Side-chain replacements in a minibinder against a bacterial pyrophosphokinase

The target is bacterial 2-amino-4-hydroxy-6-hydroxymethyldihydropteridine pyrophosphokinase.

Target sequence: MVRKILNGIYCYIGIGSNLGDALQNCRDAVYRLSQIRATQLTGVSSFYKSEPVGIENQDWFVNAVVEIKTGLTPNELLHALQSIENAMGRKREIKGGPRIIDLDLLFYGQDIIDEPDLQVPHPEIHKRRFVLEPLNEVASYFIHPVFGVSVRGLKDRLNDRKIVEYLSPSLFQNVKQDGRVPGKNNYTGQSR

Starting binder sequence: MSKAFKLYLKSLREGDGTELYDYVHDDLGLSARQALRVLIRVVKNPPENSEVIESYISEIAAED

The two are predicted to dock like this:
């Protein structure tokens, strides 16, 4: 059997934090994602802040999406993401307190994976503005393999009215192909 | 024809499965994970009629 390991698979990872220095936590997560073995960081969205659900929590979330190209299998990638979450959230000592970082595997190429501990695409992509805004920045034309709709189409159809605002550009210079810098934030798509 | 099957047929005409997902999740009360699993099942095994898609929903609702 001949494998195409040299080609890698483009994947999209959602990043979120609302504990401590949320922006720095997300920046640290981007760096750690770039260090995963057999994996290349190929795109980083801007960072966004988003209104929490309800009003009981005054800390807003910081969210971003990264694009990676990986030679890891879906389960190996999931394990790597969990290892990063654990390393960043360990020793919190607040009675099972909240994690300082969440990493979500949104897409693994066009694969549809449905296993007890791994569901890809992530089931809530189309319902979450804090996912779709940064995801649209790096993958606007990507077709959701289950719904058959582009990321842009999902964002345009979304009824979620939570506030999601641009916060900060990525500090990581994205390089995807010759002559282009992927993930450059020239246009956020806020229309009437 | 069941509502689930009507929404499935609509999803084929419009190229958009989100309304079927929302019905299964929001109206029938299946979890987000379960609702996406229903959508995955219909993509991989297109239902021929209402009874088939209702069996998918029932089977998936009974899991976990």
């Amino acid at each position: 059997m001949v494998r195409k390991i040299l080609n890698g698979i483009y994947c999209y990872i959602g990043i979120g934090s609302n504990l401590g220095d949320a922006l720095q936590n997300c920046r640290d997560a981007v760096y750690r994602l770039s260090q995963i073995r057999a994996t290349q960081l190929t795109g980083v969205s801007s960072f966004y802040k988003s209104e929490p659900v309800g009003i009981e929590n005054q800390d807003w979330f910081v969210n971003a999406v990264v694009e990676i190209k990986t030679g890891l299998t879906p389960n190996e990638l999931l394990h790597a993401l969990q290892s990063i979450e654990n390393a960043m959230g360990r020793k919190r000592e607040i009675k099972g307190g909240p994690r300082i970082i969440d990493l979500d595997l949104l897409f693994y190429g066009q694969d549809i994976i449905d296993e007890p501990d791994l569901q890809v695409p992530h089931p809530e992509i189309h319902k979450r503005r804090f996912v779709l805004e940064p995801l649209n920045e790096v993958a606007s034309y990507f077709i959701h393999p289950v719904f058959g709709v582009s990321v842009r189409g999902l964002k345009d159809r979304l009824n979620d009215r939570k506030i999601v605002e641009y916060l900060s550009p990525s500090l990581f210079q994205n390089v995807k192909q010759d002559g282009r810098v992927p993930g450059k934030n020239n246009y956020t798509g806020q229309s009437r | 024809m069941s509502k689930a099957f009507k929404l499935y047929l609509k999803s084929l005409r419009e190229g958009d499965g989100t309304e079927l997902y929302d019905y299964v999740h929001d109206d029938l009360g299946l979890s987000a994970r379960q609702a996406l699993r229903v959508l995955i099942r219909v993509v991989k095994n297109p239902p021929e009629n209402s009874e088939v898609i209702e069996s998918y929903i029932s089977e998936i609702a009974a899991e976990d």

All structures and binding changes here are computed predictions, and none has been checked by measurement.

What is the binding verdict on p.Ala32Phe/p.Leu36Arg? Prediction: unfavorable, with much weaker binding. In the starting binder, Ala32 rests against target Pro123 and Glu124, and Leu36, a turn along the third helix, against target Gln119, Pro123 and Val146. The variant cannot be placed reliably on the target. A bulky ring may crowd the first site, or a charge may suit the largely nonpolar second site poorly. The starting design remains the incumbent, the best so far.

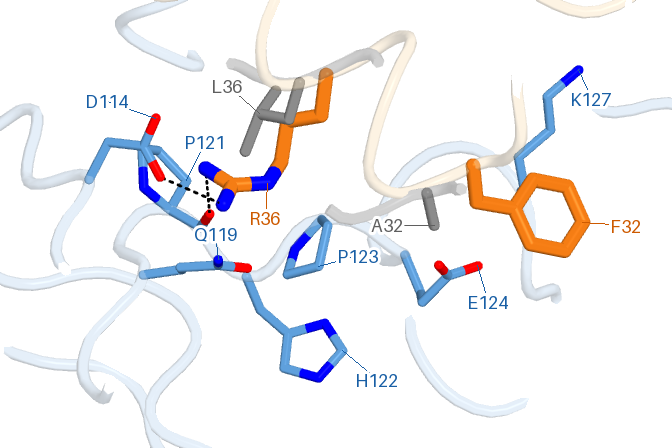
Binder p.Ala32Phe/p.Leu36Arg near target Gln119, Pro123 and Glu124, with old side chains gray, new ones orange and target residues blue. Each close-up shows one of several predicted models, with close polar atoms joined by dashes; the description keeps to bonds found in a majority of the models.

True or false: compared with the incumbent, p.Arg33Leu/p.Ile40Leu changes binding very little. Prediction: false; binding deteriorates sharply. Binder Arg33 lies against target Pro116 and forms backbone-mediated hydrogen bonds with Glu115 and Gln119, while binder Ile40 packs against target Ile112 and Val146. No dependable complex emerges. Leucine's side chain cannot hydrogen-bond at 33 and branches differently at 40, so either replacement could be responsible.

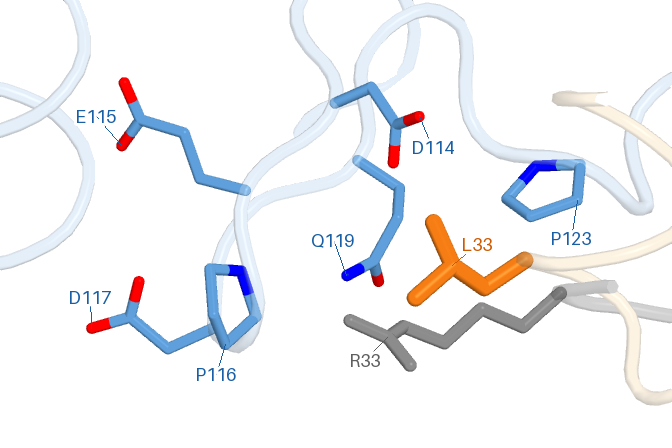
Binder p.Arg33Leu beside target Glu115, Pro116 and Gln119.

Would you expect p.Arg37Met/p.Val43Phe to help the binder engage the target? Prediction: no, it should greatly hinder engagement. Binder Arg37 forms a salt bridge with target Asp114, and binder Val43 only grazes target Ile112 and Val146. The variant's position on the target is uncertain. Methionine cannot pair with an acid, and phenylalanine may be too large for the edge of the interface.

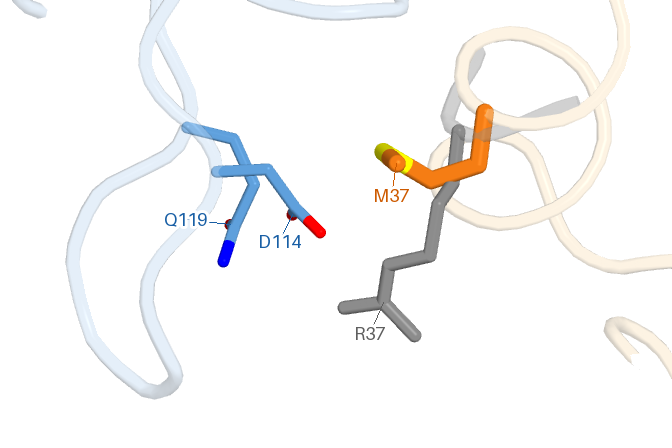
Binder p.Arg37Met near target Asp114 and Gln119.

True or false: p.Lys44Arg/p.Val52Glu would outperform the incumbent in binding. Prediction: true, it would outperform it. Binder Lys44 packs against target Ile112, which the new arginine only brushes. Position 52, in the binder's fourth helix, has no lasting target contact with either side chain. Elsewhere, binder His25 gains contact with target Lys127. These shifts do not clearly explain the gain. Both replacements are carried forward in the new incumbent.

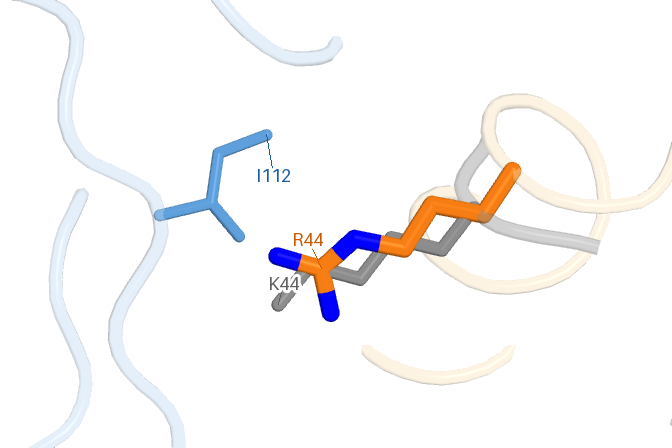
Binder p.Lys44Arg beside target Ile112.

What is the binding verdict on p.Leu36Arg/p.Arg37Lys? Prediction: unfavorable, with far weaker binding. The variant has no well-defined placement. Lysine retains the charge with which binder Arg37 meets target Asp114, but arginine at 36 again brings a charge toward target Pro123 and Val146. Suspicion falls on that recurring replacement, although it is never tested alone.

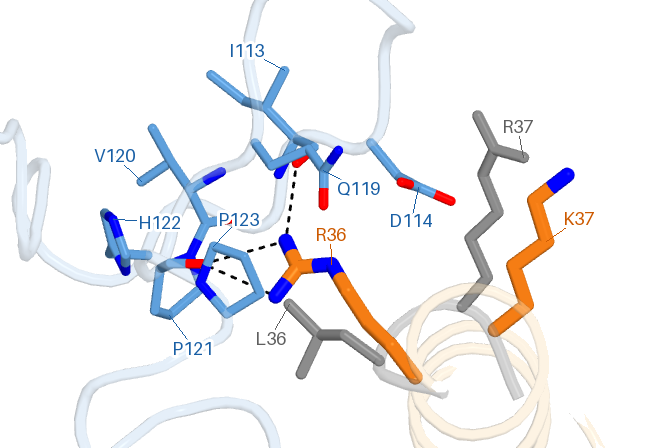
Binder p.Leu36Arg/p.Arg37Lys near target Asp114, Gln119 and Pro123.

True or false: p.Tyr21Val/p.Asp22Trp changes binding very little. Prediction: false; binding deteriorates severely. In the incumbent's second helix, Tyr21 hydrogen-bonds to the backbone of target Pro123 and packs against His126, Lys127 and Phe147. Binder Asp22 hydrogen-bonds to target His126 and forms a salt bridge with Lys127. Valine lacks the ring and hydroxyl, and tryptophan lacks the charge, which plausibly explains why no reliable complex is found.

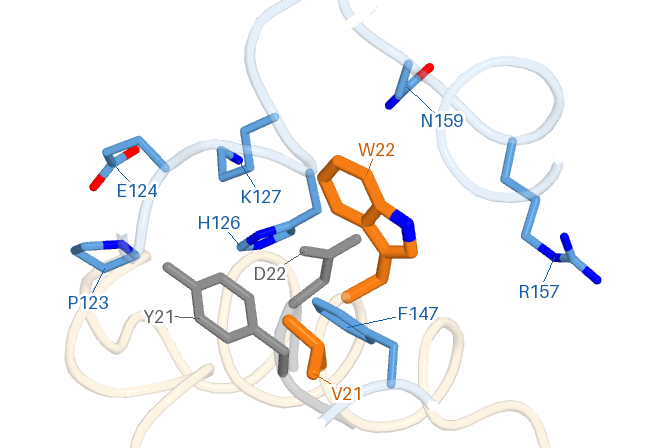
Binder p.Tyr21Val/p.Asp22Trp near target Pro123, His126, Lys127 and Phe147.

Would you expect p.Leu39Ile/p.Arg44Leu to help engagement? Prediction: no, it should hinder it. Binder Leu39 packs against target Phe147. Isoleucine keeps that contact and adds Val146, while binder Leu36 also reaches target Phe147. Leucine at 44, however, loses the arginine's light touch on target Ile112. The extra nonpolar contact brings no predicted net benefit, perhaps because the long, basic side chain at 44 matters more.

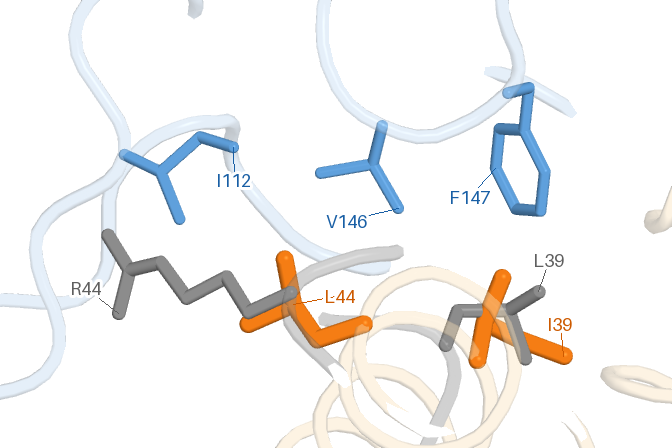
Binder p.Leu39Ile/p.Arg44Leu near target Ile112, Val146 and Phe147.

True or false: p.Asp22Tyr/p.Arg44Glu would outperform the incumbent. Prediction: false, it would underperform by a wide margin. Tyrosine at 22 merely skims target His126 and Lys127, giving up the aspartate's hydrogen bond and salt bridge, and glutamate at 44 has no sustained contact. Binder Asp26 also loses target Lys127, Thr18 loses target His126, and Tyr21 trades its hydrogen bond to target Pro123 for one to His126. Binder Gly17 and Leu36 gain contacts with target Phe147, but these apparently cannot offset the losses, which include both salt bridges to Lys127.

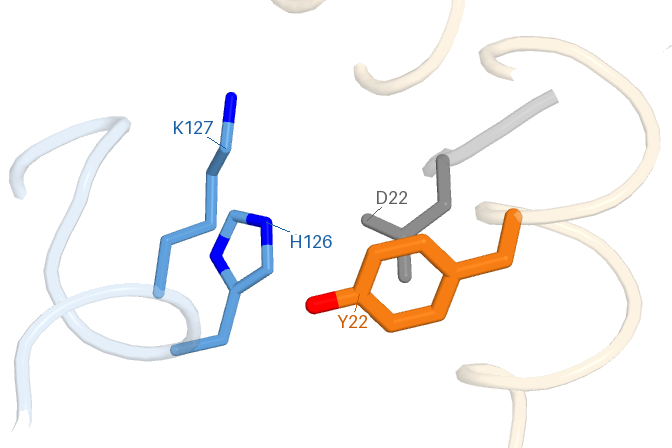
Binder p.Asp22Tyr beside target His126 and Lys127.

What is the binding verdict on p.Leu39Trp/p.Arg44His? Prediction: unfavorable, with much weaker binding. Tryptophan at 39 covers target Val146 as well as Phe147, while histidine at 44 loses touch with target Ile112. The contacts hardly account for so large a drop. The big ring may fit awkwardly, or the arginine's reach and charge may be missed.

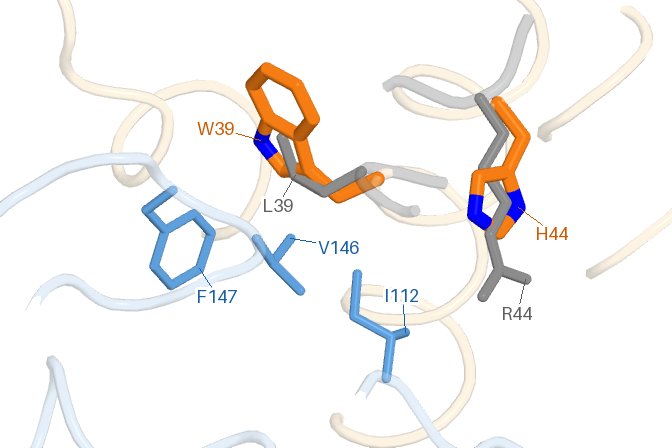
Binder p.Leu39Trp/p.Arg44His near target Ile112, Val146 and Phe147.

True or false: p.Leu39Met/p.Ile40Leu changes binding very little. Prediction: false; binding deteriorates greatly. In the incumbent, these neighbors cover target Phe147, Ile112 and Val146. Both replacements stay nonpolar and similar in size, yet the variant finds no convincing position on the target. Shape may matter here, particularly at 40, where leucine has now featured in two such results.

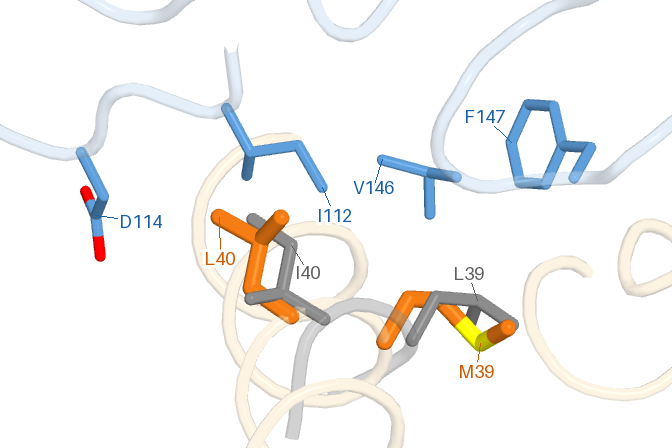
Binder p.Leu39Met/p.Ile40Leu near target Ile112, Val146 and Phe147.

Would you expect p.His25Lys/p.Leu39Ala to help engagement? Prediction: yes, it should help. Binder position 25 exchanges packing against target Lys127 for a faint contact with Glu124, an acid that may suit lysine. Alanine at 39 only grazes target Val146 and Phe147, but binder Leu36 now packs against Phe147, and binder Arg44 against target Ile112. A small residue may let the helix settle more comfortably, though the credit cannot be divided. Both replacements join the incumbent.

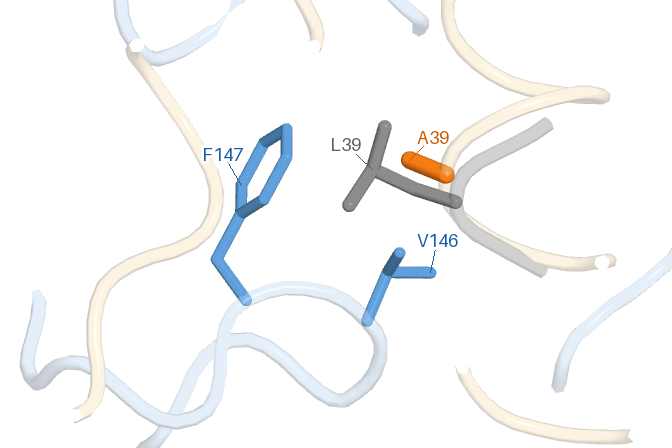
Binder p.Leu39Ala beside target Val146 and Phe147.

True or false: p.Gly17Ser/p.Val43Leu would outperform the incumbent. Prediction: true, it would bind more strongly. Binder Gly17 lightly touches target Phe147, and serine adds Val146. Binder Val43 lightly touches target Val146, and leucine extends to Ile112 and Pro145. All these contacts are marginal, so a better-filled rim is only a tentative explanation. Leucine may supply reach without the rigid bulk of the earlier phenylalanine. This variant becomes the incumbent.

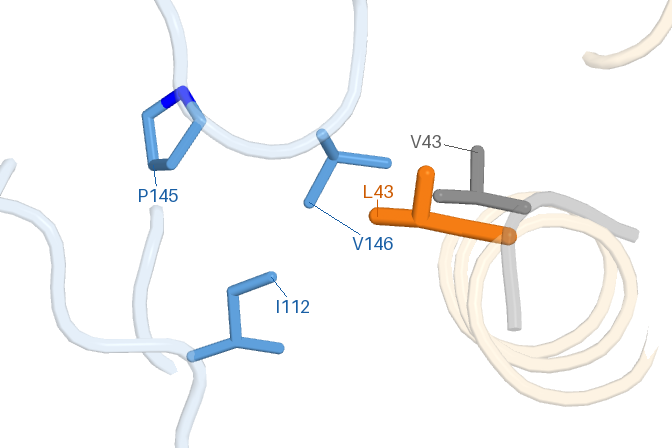
Binder p.Val43Leu near target Ile112, Pro145 and Val146.

What is the binding verdict on p.Ala32Arg/p.Arg33Leu? Prediction: unfavorable, with far weaker binding. Binder Ala32 still rests on target Pro123 and Glu124, and binder Arg33 now has a salt bridge to target Asp114 alongside its bonds to Glu115 and Gln119. The variant yields no trustworthy complex. Moving arginine one position earlier probably crowds the alanine's site while abandoning the polar network.

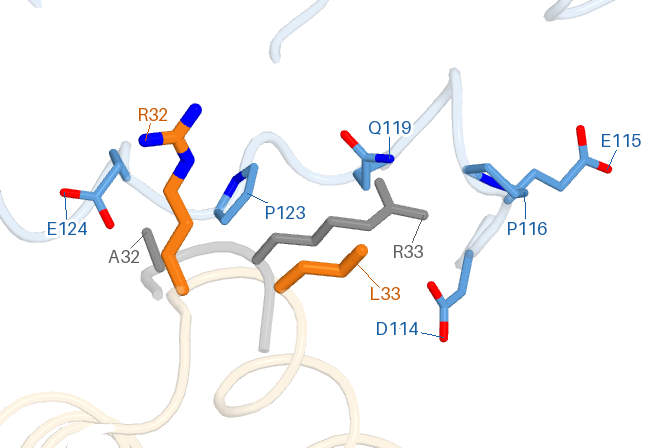
Binder p.Ala32Arg/p.Arg33Leu near target Asp114, Glu115, Gln119, Pro123 and Glu124.

True or false: p.Asp22Glu/p.Arg37Lys changes binding very little. Prediction: false; binding deteriorates sharply, although both charges are conserved. Lysine at 37 preserves the salt bridge to target Asp114. Glutamate at 22 touches target Lys127 but no longer forms a salt bridge, and binder Arg44 loses the incumbent's hydrogen bond to the backbone of target Ile112. Side-chain geometry seems to matter as well as charge.

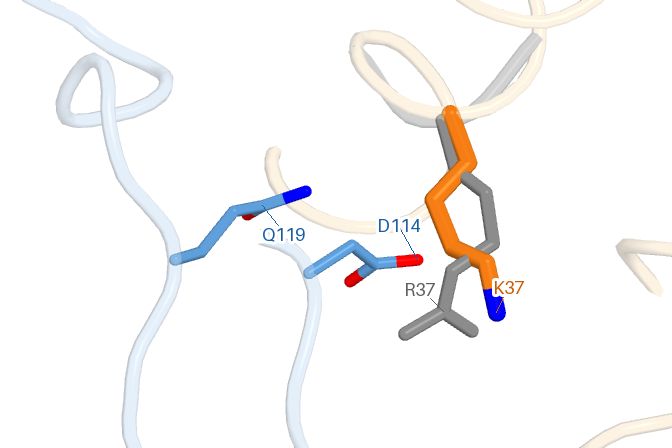
Binder p.Arg37Lys beside target Asp114 and Gln119.

Would you expect p.Gly15Gln/p.Ala32Val to help engagement? Prediction: no, it should hinder it badly. Glutamine at 15, in a binder loop, skims target Phe147, Gly148 and Val149 just as glycine does. Valine at 32 keeps target Pro123 and Glu124. Binder Ser17 gains a backbone hydrogen bond with target Phe147, but binder Tyr21 loses its bond to target Pro123 and its packing on Lys127, and binder Arg33 loses its bond to target Gln119. Even valine may wedge the surfaces apart, consistent with the larger residues tried at 32, though losing the loop's flexible glycine could contribute.

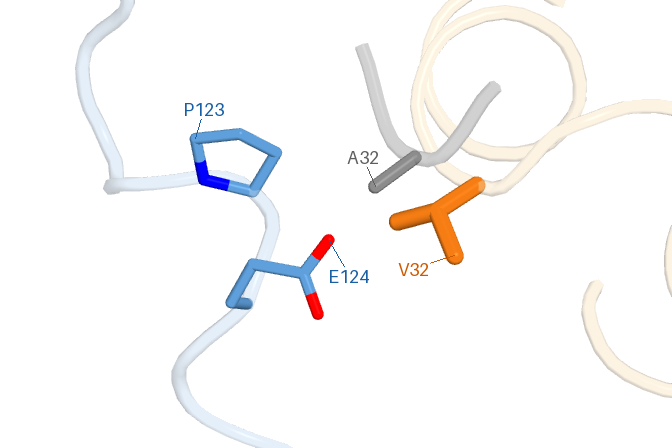
Binder p.Ala32Val against target Pro123 and Glu124.

True or false: p.Asp22Ser/p.Leu36Lys would outperform the incumbent. Prediction: false, it would fall far behind. Serine cannot reproduce binder Asp22's salt bridge with target Lys127. Lysine puts a charge where binder Leu36 nestles among target Gln119, Pro123, Val146 and Phe147, echoing the arginine tried there. Either could explain why the variant's placement is unresolved.

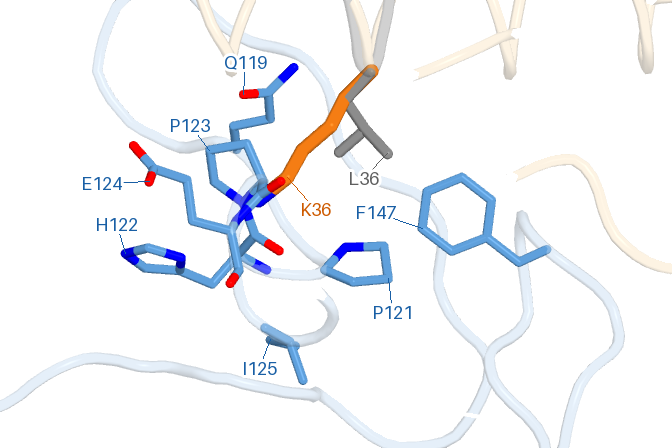
Binder p.Leu36Lys, overlaid on the earlier design's pose, near target Gln119, Pro123 and Phe147.

What is the binding verdict on p.Tyr21Lys/p.Arg37Gln? Prediction: unfavorable, with much weaker binding. No credible arrangement with the target emerges. Lysine removes the ring that binder Tyr21 lays against target His126, Lys127 and Phe147, and may be repelled by Lys127. Glutamine at 37 lacks the charge to pair with target Asp114.

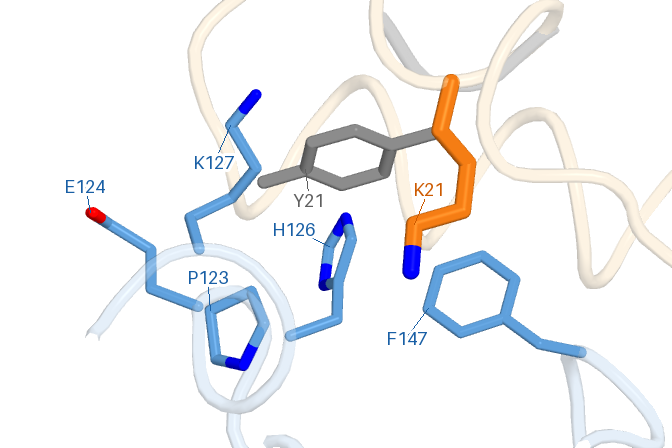
Binder p.Tyr21Lys, overlaid on the earlier design's pose, near target Pro123, His126, Lys127 and Phe147.

The best design overall carries p.Gly17Ser/p.His25Lys/p.Leu39Ala/p.Val43Leu/p.Lys44Arg/p.Val52Glu. It is predicted to bind far better than the starting design, and its interface is modelled with confidence.

Final binder sequence: MSKAFKLYLKSLREGDSTELYDYVKDDLGLSARQALRVAIRVLRNPPENSEEIESYISEIAAED

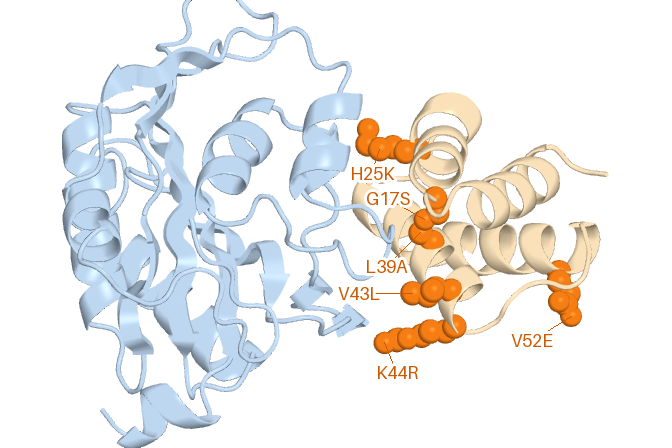
The final complex, with the target pale blue, the binder pale orange and side chains that differ from the start as orange spheres.

The predictions favor a binder that covers the target's nonpolar patch of Ile112, Pro123, Val146 and Phe147 and pairs with the charges around it. Because replacements always come in pairs, each preference is an inference. The binder's nonpolar contacts call for leucine at 36, isoleucine at 40 and a small alanine at 32, with tyrosine at 21 supplying both a ring and a hydrogen bond. Binder Asp22 and Asp26 meet target Lys127, and binder Arg33 and Arg37 meet target Asp114. Binder Asp16 and Thr18, never varied, contact target Arg157 and His126 respectively.

The predicted gains come from the margins: arginine at 44 reaching target Ile112, alanine at 39, leucine at 43, serine at 17 and lysine at 25, with glutamate at 52 accompanying them away from the interface. The predictions argue against positive charge at 36, bulk at 32 or 39, removal of the ring at 21, and loss of the arginines at 33, 37 and 44. They also discourage seemingly conservative swaps, such as glutamate at 22 or leucine at 40.